# Designing an antibody Fv against an Arenibacter DUF4296 protein

The target, a DUF4296 domain-containing protein from Arenibacter: MKKYLVAFSMVFMFSCGQKKVIEKPANLIPEKEMSDILYDVAILNAAKAINTSILQEQEIDPMAYIYAKYEIDSLQFVKSDAYYASIPLIYENIYTSVETRLVEAQKVIDDEKLKKKEEDSNKSKESLKKATNK

The starting Fv: VH: EVQLQQFGAELVKPGASVKISCKASGYTLTSLLLDWVKQSHGKSLEWIGDILLSLGIAVYNQKFKGKATLTVDKSSSTAYMELRSLTSEDTAIYYCARGVKGRLDHWGQGTSVTVSS VL: DIVMTQSPSSLSVSAGEKVTMSCKSSQSLESYSGGNNRLAWYQQKPGQPPKLLISGASNRASGVPDRFTGSGSGTDFTLTISSVQAEDLAVYYCQNDVNDDTTFGAGTKLELK

In silico complex, binder last:
Amino acid sequence: MKKYLVAFSMVFMFSCGQKKVIEKPANLIPEKEMSDILYDVAILNAAKAINTSILQEQEIDPMAYIYAKYEIDSLQFVKSDAYYASIPLIYENIYTSVETRLVEAQKVIDDEKLKKKEEDSNKSKESLKKATNK
Amino acid sequence: EVQLQQFGAELVKPGASVKISCKASGYTLTSLLLDWVKQSHGKSLEWIGDILLSLGIAVYNQKFKGKATLTVDKSSSTAYMELRSLTSEDTAIYYCARGVKGRLDHWGQGTSVTVSS
Amino acid sequence: DIVMTQSPSSLSVSAGEKVTMSCKSSQSLESYSGGNNRLAWYQQKPGQPPKLLISGASNRASGVPDRFTGSGSGTDFTLTISSVQAEDLAVYYCQNDVNDDTTFGAGTKLELK
């Protein structure tokens, strides 16, 4: 799976036969805010926290939550993403920041699961000790 | 200027459910994200979740999934939170607040929920 | 969950004194550019809802006096009150603002001697 992500990124590098001029949008989302938005989009897509079944039934796009949270609209987001994507060094830095944050968030989740397993194991041992003493 | 109106108190029995409201005014219809926050006596604040008033898109703190249900009635500009299977641990003040970029810049006065046998 | 650790749990100072209080997060709250920290400070006076003081670690909310200064980045943050006044008696909370992982610190209670 991770190999396909790298290969997918390289396809954009081979568009060298055309030089596209992407105009900087007047309402460009600042780089730091763009990183926060993209992180939250990734969390929203991966999280089981959203009421997905209700939204699918009503054909509601959950991105509207992100747009409201950051006080942006879909056109502003799309144009800002296109602009940053046209500047590979800046886009790579944004993407790396988001990936780093996602990895750290996953590690916290994994550490919490390990701690819970240890707590559950200790509770089971404690209950066993009580049962054997009776 | 956003204003959030909550009503002051609910006294409920263990095992029951309660539905509390937050009525919003003075906002732009398409942008109001309403957060719910729990504050137990003498304890810190806990984020429950938020909901987009216009479309009913709700995001929950995982700890509160199954305990809290967030809904909206956009015709009355009112958000609701239902808390089910109440226990003494649910006794708290529950605030609604406007969320912008993850921060809570306007708060309701809170609804006190007391779970008493 | 991101753990927000505030210290001290309480402060007792005289009016006019400078106060600092700490908030530490278990993971970095910093964005790509290094300037956008997903950290807010709230003031809660007795019997009132919380009030937003600081967003983005250092940006004062509208109407907040300039004696309140937020600073720090990454995992270490500070709220400073340059000259404490009687109306500053409150509990101060820090908050990270990651979606379904939003958490608050336990608070720092400010008391006057």
């Amino acid at each position: 799976m991770k190999k396909y992500l790298v290969a997918f990124s390289m396809v954009f590098m081979f568009s060298c036969g055309q030089k596209k001029v992407i105009e900087k949008p007047a309402n460009l989302i600042p780089e730091k805010e763009m990183s926060d938005i993209l992180y939250d989009v990734a969390i929203l897509n991966a999280a089981k926290a959203i009421n997905t079944s209700i939204l699918q039934e009503q054909e509601i796009d959950p991105m509207a939550y992100i747009y409201a949270k950051y006080e942006i609209d879909s056109l502003q987001f799309v144009k800002s993403d296109a602009y940053y994507a046209s500047i590979p060094l800046i886009y790579e830095n944004i993407y790396t920041s988001v990936e780093t944050r996602l990895v750290e968030a996953q590690k916290v989740i994994d550490d919490e699961k390990l701690k819970k397993k240890e707590e559950d194991s200790n509770k089971s041992k404690e209950s066993l000790k009580k049962a054997t003493n009776k | 200027e956003v204003q959030l109106q909550q009503f002051g108190a609910e006294l409920v029995k263990p095992g029951a459910s309660v539905k509390i409201s937050c009525k919003a005014s003075g906002y732009t219809l398409t942008s109001l994200l309403l957060d719910w926050v729990k504050q137990s006596h003498g304890k810190s604040l806990e984020w429950i979740g938020d909901i987009l008033l216009s479309l009913g898109i709700a995001v929950y703190n995982q700890k509160f999934k199954g305990k809290a249900t967030l809904t909206v009635d956009k015709s009355s500009s009112t958000a609701y939170m239902e808390l089910r299977s109440l226990t003494s641990e649910d006794t708290a003040i529950y605030y609604c607040a406007r969320g912008v970029k993850g921060r809570l810049d306007h708060w309701g006065q809170g609804t006190s929920v007391t779970v008493s046998s | 969950d991101i753990v927000m650790t505030q210290s001290p749990s309480s402060l007792s100072v005289s009016a006019g004194e400078k106060v600092t209080m700490s908030c530490k997060s278990s993971q970095s709250l910093e964005s790509y550019s290094g300037g956008n920290n997903r950290l807010a400070w709230y003031q809660q006076k007795p019997g009132q809802p919380p009030k937003l003081l600081i967003s983005g670690a250092s940006n004062r909310a509208s109407g907040v006096p300039d004696r309140f200064t937020g600073s720090g980045s990454g995992t270490d943050f500070t709220l400073t009150i340059s000259s404490v006044q009687a109306e500053d008696l409150a509990v101060y909370y820090c908050q990270n603002d990651v979606n379904d992982d939003t958490t608050f610190g336990a608070g720092t209670k400010l008391e006057l001697k």

The site is mostly helical, with hydrophobic side chains around Tyr65 and charged ones such as Glu33, Asp36, Asp40, Lys69 and Glu71. Antibody residues carry H: (heavy) or L: (light), target residues have no prefix, and numbering is sequential along each chain. All structures and effects here are a model's predictions, plausible but unconfirmed by experiment. Each variant is compared with the working design, the best so far.

## 1. L:Tyr32, L:Arg38, L:Val98

Problem: L:Tyr32 rests on Ser97, L:Arg38 contacts Asp36, Asp40 and Tyr70, and L:Val98 grazes Tyr39. What do L:p.Tyr32Arg, L:p.Arg38Pro and L:p.Val98Glu do together?

Solution: The modelled interaction gets weaker, so the starting design stays. L:Arg32 and L:Pro38 make no lasting contact, while L:Glu98 pairs with Arg101 but sits near the like-charged Asp36. The new salt bridge probably cannot offset the losses.

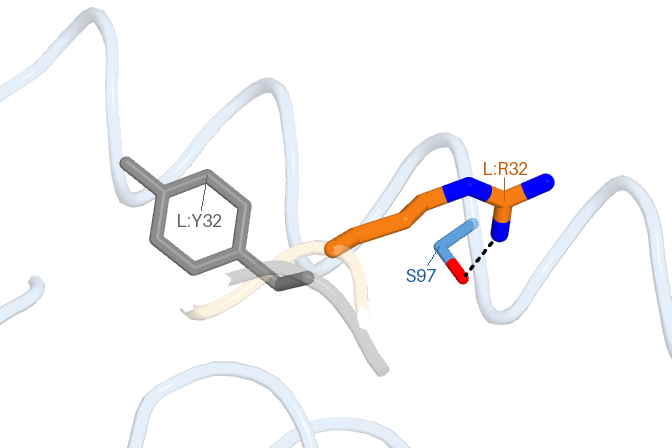
L:p.Tyr32Arg is overlaid near Ser97, with the old side chain gray, the new orange and the target blue. These views use one predicted model apiece and draw its polar contacts as dashes; the text counts only contacts that most of the models share.

## 2. H:Asp50, H:Leu55, L:Ser33

Problem: H:Asp50 hydrogen-bonds to Tyr65, H:Leu55 lies against Ile60, and L:Ser33 brushes Lys32. What follows from H:p.Asp50Ile, H:p.Leu55Tyr and L:p.Ser33Tyr?

Solution: The modelled interaction is much weaker, and the variant is dropped. No reliable complex emerges. Isoleucine cannot keep the hydrogen bond and the tyrosines add bulk, but their effects are inseparable.

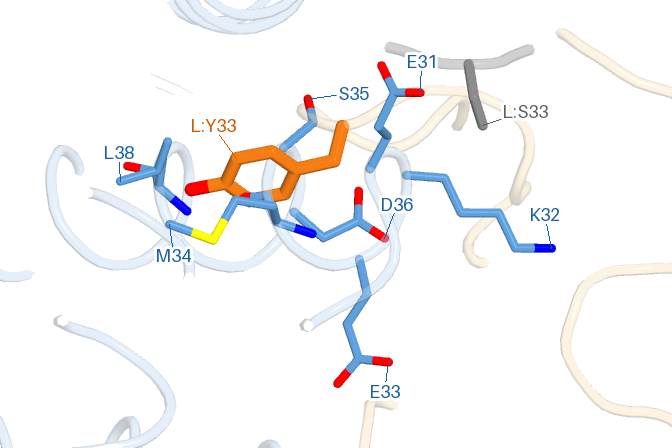
L:p.Ser33Tyr is overlaid near Glu31, Lys32 and Ser35.

## 3. H:Lys101, H:Gly102

Problem: H:Lys101 pairs with Glu33, contacts Tyr70 and bonds backbone to backbone with Lys69, which H:Gly102 grazes. How do H:p.Lys101Asp and H:p.Gly102Tyr fare?

Solution: They greatly weaken the modelled interaction and are discarded. The binding geometry is uncertain, but aspartate could repel Glu33, and tyrosine could crowd the loop.

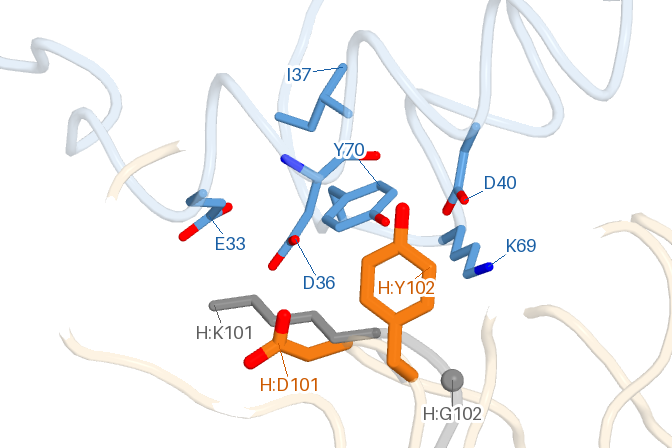
H:p.Lys101Asp and H:p.Gly102Tyr are overlaid near Glu33, Lys69 and Tyr70.

## 4. H:Ser31, H:Val59, H:Lys101

Problem: H:Ser31 skims Ala68, H:Val59 meets Ile50 and Tyr65, and H:Lys101 pairs with Glu33. What happens with H:p.Ser31Ile, H:p.Val59Phe and H:p.Lys101Arg?

Solution: The modelled interaction becomes far weaker, leaving the working design unchanged. The Fv finds no dependable placement. Arginine preserves the charge, so the bulkier hydrophobic residues are likelier, though unproven, causes.

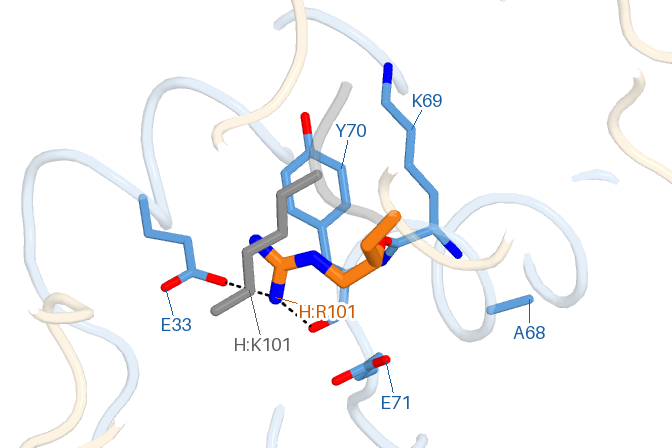
H:p.Lys101Arg is shown with Glu33, Tyr70 and Glu71.

## 5. H:Leu52, H:Gly56, H:Gly102

Problem: H:Leu52 touches Ala64, the H:Gly56 backbone bonds to Asn51, and H:Gly102 grazes Lys69. What comes of H:p.Leu52Asp, H:p.Gly56Asp and H:p.Gly102Ala?

Solution: A much weaker modelled interaction rules this variant out. Its contacts cannot be trusted. Placing charges beside a hydrophobic surface may be costly, as may replacing two flexible glycines.

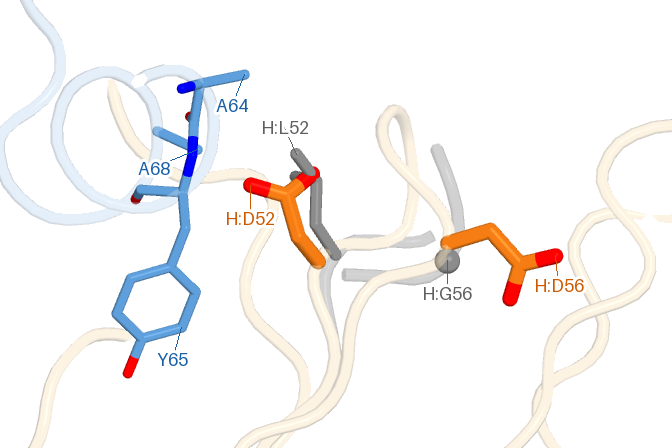
H:p.Leu52Asp and H:p.Gly56Asp are overlaid near Ala64, Tyr65 and Ala68.

## 6. L:Asp101

Problem: L:Asp101, in CDR-L3, has no persistent target contact. What does L:p.Asp101Ile do?

Solution: The modelled interaction gets stronger, and this becomes the working design. Isoleucine makes no steady contact either. Elsewhere, L:Ser31 gains contact with Arg101, L:Tyr32 with Lys32 and L:Ser33 with Ser97, while losses include the L:Arg38 salt bridge to Asp40. The benefit appears indirect, perhaps through loop shape or reduced negative charge.

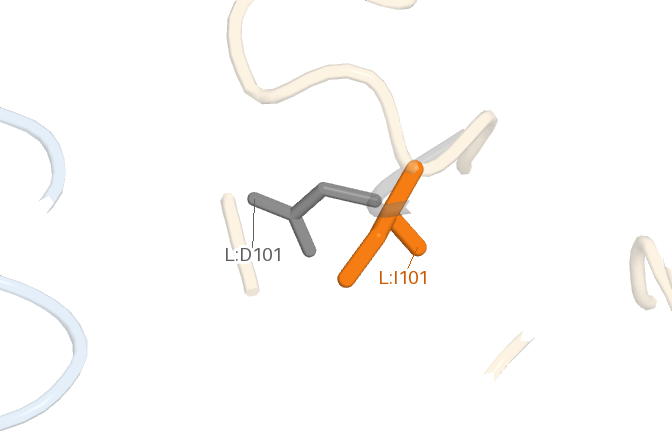
L:p.Asp101Ile is shown with no target residue close enough to draw.

## 7. H:Leu33, L:Tyr32, L:Ser33

Problem: H:Leu33 lies against Tyr65 and Lys69. L:Tyr32 now bonds to Glu31 and nestles among Lys32, Ser35, Asn93, Ile94 and Ser97, and the L:Ser33 backbone bonds to Ser97. How do H:p.Leu33Ala, L:p.Tyr32Leu and L:p.Ser33Gln fare?

Solution: The modelled interaction weakens sharply, and none is kept. No convincing complex forms, plausibly because two well-packed side chains shrink at once.

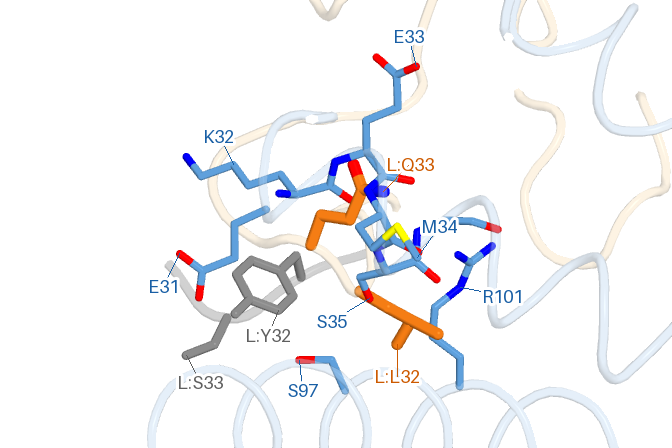
L:p.Tyr32Leu and L:p.Ser33Gln are overlaid near Glu31, Lys32 and Ser97.

## 8. L:Gly34

Problem: L:Gly34, in CDR-L1, makes no steady target contact. What is the effect of L:p.Gly34Ser?

Solution: Glycine stays, because the modelled interaction gets far weaker. The Fv has no well-defined placement, and contacts do not explain why. The loop may need a backbone shape that glycine adopts most easily.

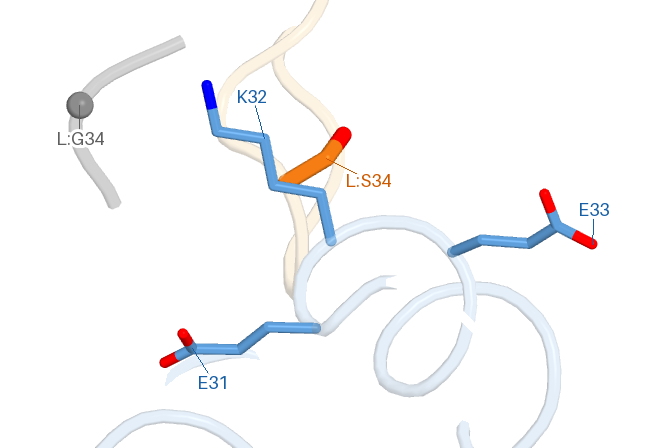
L:p.Gly34Ser is overlaid near Glu31, Lys32 and Glu33.

## 9. H:Leu55, L:Ser31

Problem: H:Leu55 now only brushes Ile60 and Ala64, while L:Ser31 bonds to Asp36 and touches Arg101. What do H:p.Leu55Thr and L:p.Ser31Thr do?

Solution: Together they make the modelled interaction stronger, and both carry forward. The threonines keep their predecessors' contacts. H:Ile57 gains Pro62 and the L:Gly34 backbone bonds to Lys32, while L:Ser33 loses its bond to Ser97. Branched threonine may steady the loops, but neither mutation can be credited alone.

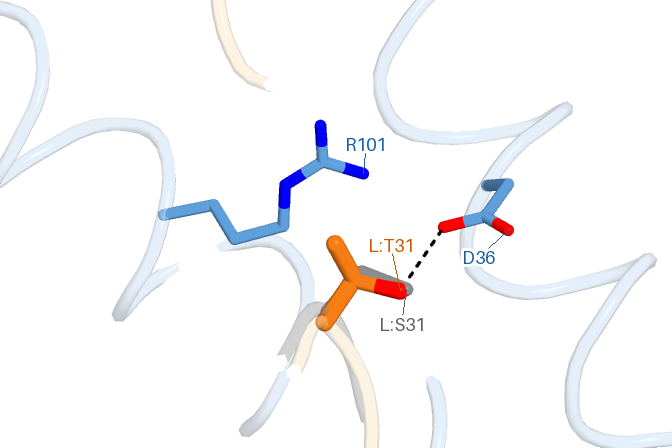
L:p.Ser31Thr is shown with Asp36 and Arg101.

## 10. H:Ser31, L:Asp100

Problem: H:Ser31 skims Ala68, and L:Asp100 now pairs with Lys69 but lies near the like-charged Asp40. What results from H:p.Ser31Thr and L:p.Asp100Leu?

Solution: The modelled interaction is about the same, so the working design stands. H:Thr31 still only skims Ala68, while L:Leu100 settles against Asp40, Ile43, Leu44 and Lys69. New packing and reduced repulsion may balance the lost salt bridge.

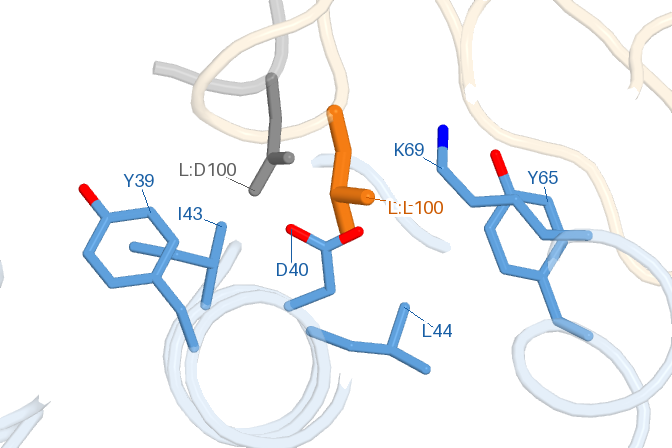
L:p.Asp100Leu is shown with Asp40, Ile43, Leu44 and Lys69.

## 11. H:Asp50

Problem: H:Asp50 both touches and hydrogen-bonds to Tyr65. What does H:p.Asp50Met do?

Solution: It makes the modelled interaction much weaker and is not kept. Methionine touches Tyr65 without the hydrogen bond. H:Leu52 gains contact with that ring, but H:Ile57 and H:Val59 lose it. Aspartate probably positions Tyr65 for its neighbours, which also fits the isoleucine in variant 2.

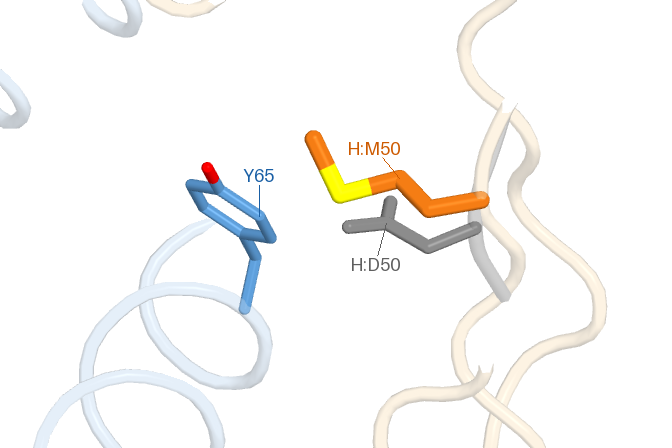
H:p.Asp50Met is shown with Tyr65.

## 12. L:Ser33

Problem: L:Ser33 now just grazes Ser97. How does L:p.Ser33Val fare?

Solution: Little changes in the modelled interaction, and serine remains. Valine reaches Asn93 and its backbone bonds to Ser97. H:Leu29 gains Glu71, while H:Ile57 loses Pro62. The new contacts may be too peripheral to matter.

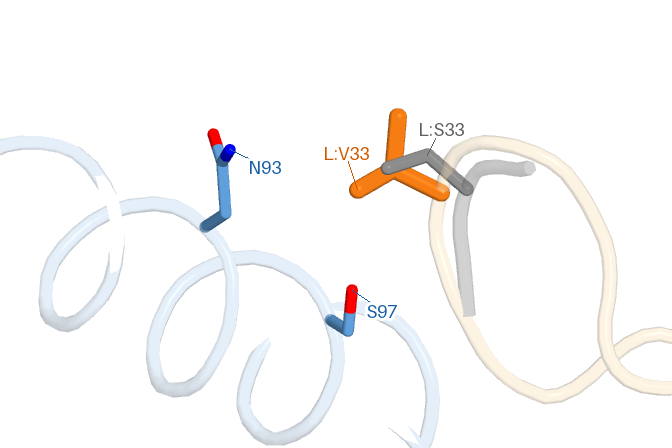
L:p.Ser33Val is shown with Asn93 and Ser97.

## 13. H:Lys101, H:Arg103, L:Asp100

Problem: H:Lys101 contacts Glu33, Lys69 and Tyr70, H:Arg103 has no steady partner, and L:Asp100 pairs with Lys69 near Asp40. What follows from H:p.Lys101Arg, H:p.Arg103Tyr and L:p.Asp100Leu?

Solution: The modelled interaction gets stronger, and all three join the working design. H:Arg101 keeps lysine's contacts, adding a salt bridge to Glu71 and a bond to the Tyr70 backbone. H:Tyr103 has no steady partner, L:Leu100 meets Asp40, Ile43 and Leu44, and L:Arg38 again pairs with Asp40. Arginine's broad charged tip plausibly helps, but it is never tested alone and also appears in the much weaker variant 4.

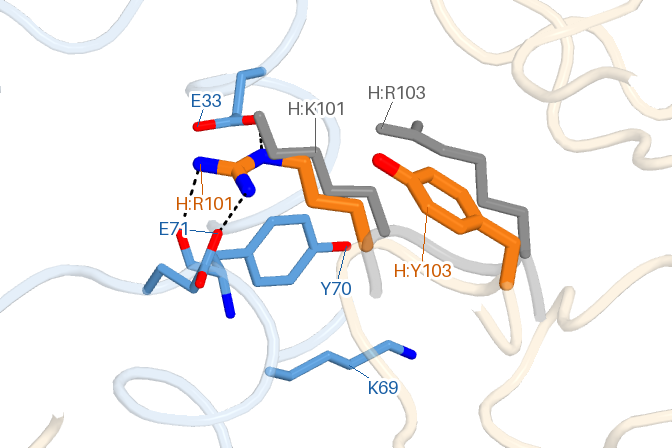
H:p.Lys101Arg and H:p.Arg103Tyr are shown with Glu33, Lys69, Tyr70 and Glu71.

## 14. L:Leu100

Problem: L:Leu100 rests against Asp40, Ile43 and Leu44. What is the effect of L:p.Leu100Met?

Solution: Leucine stays, as the modelled interaction gets weaker. Methionine keeps those contacts and adds Tyr65, but L:Thr31 loses Arg101, and L:Tyr32 loses packing against Glu31 and Ile94. The longer side chain may nudge the light chain out of place.

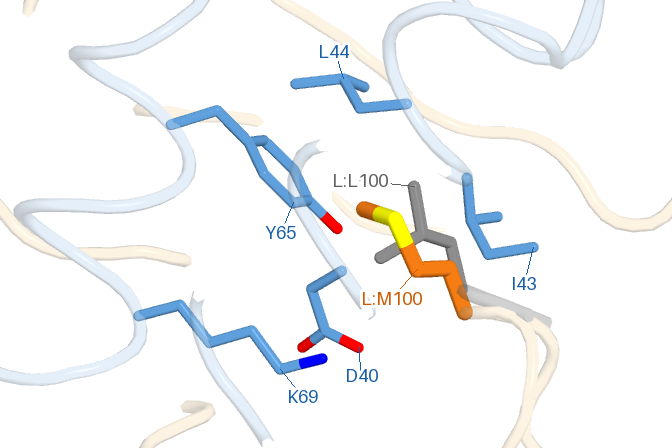
L:p.Leu100Met is shown with Asp40, Ile43, Leu44 and Tyr65.

## 15. H:Leu33, H:Ile57, L:Gly34

Problem: H:Leu33 lies against Tyr65 and Lys69, H:Ile57 against Leu55, Ile60 and Tyr65, and the L:Gly34 backbone bonds to Lys32. What do H:p.Leu33Arg, H:p.Ile57Ala and L:p.Gly34Lys do?

Solution: The modelled interaction is far weaker, and the variant is dropped. H:Arg33 only grazes its partners, H:Ala57 retains just Ile60, and L:Lys34 merely brushes Lys32. Thinner hydrophobic packing and the lost glycine could both contribute.

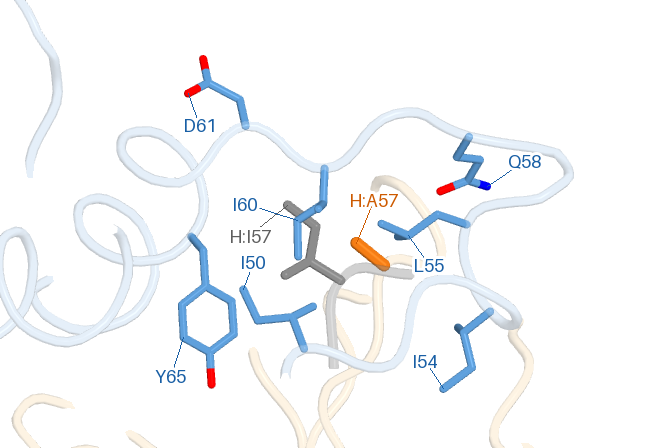
H:p.Ile57Ala is shown with Leu55, Ile60 and Tyr65.

## What the target wants

Variant 13 is the best overall, with a modelled interaction far stronger than at the start. It carries H:p.Leu55Thr, H:p.Lys101Arg, H:p.Arg103Tyr, L:p.Ser31Thr, L:p.Asp100Leu and L:p.Asp101Ile.

Its sequences: VH: EVQLQQFGAELVKPGASVKISCKASGYTLTSLLLDWVKQSHGKSLEWIGDILLSTGIAVYNQKFKGKATLTVDKSSSTAYMELRSLTSEDTAIYYCARGVRGYLDHWGQGTSVTVSS VL: DIVMTQSPSSLSVSAGEKVTMSCKSSQSLETYSGGNNRLAWYQQKPGQPPKLLISGASNRASGVPDRFTGSGSGTDFTLTISSVQAEDLAVYYCQNDVNLITTFGAGTKLELK

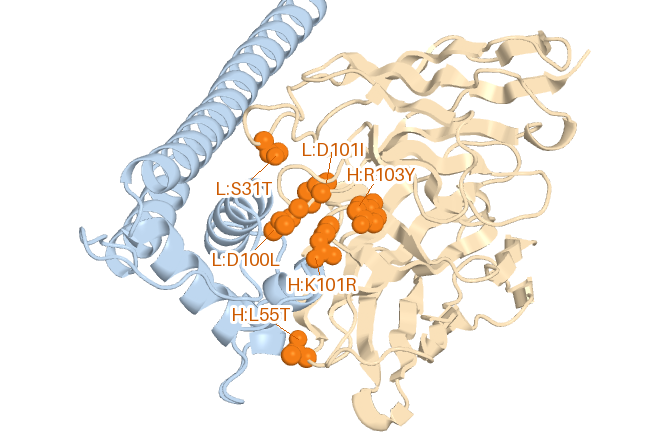
The final complex has the target pale blue, the Fv pale orange and the changed side chains as orange spheres.

Around Tyr65, the predictions favor the hydrogen-bonding H:Asp50, surrounded by hydrophobic H:Leu33, H:Leu52, H:Ile57 and H:Val59. The acidic residues suit positive partners: H:Arg101 for Glu33 and Glu71, and L:Arg38 for Asp36 and Asp40. CDR-L1 appears to need a small hydroxyl side chain at L:31, tyrosine at L:32 and glycine at L:34. In CDR-L3, leucine is preferred to methionine at L:100, and isoleucine to aspartate at L:101.

The clearest changes to avoid, each tested alone, are methionine at H:50 and serine at L:34. Combined variants also argue, less directly, against shrinking the well-packed side chains, putting charge on the hydrophobic patch or removing the positive partners.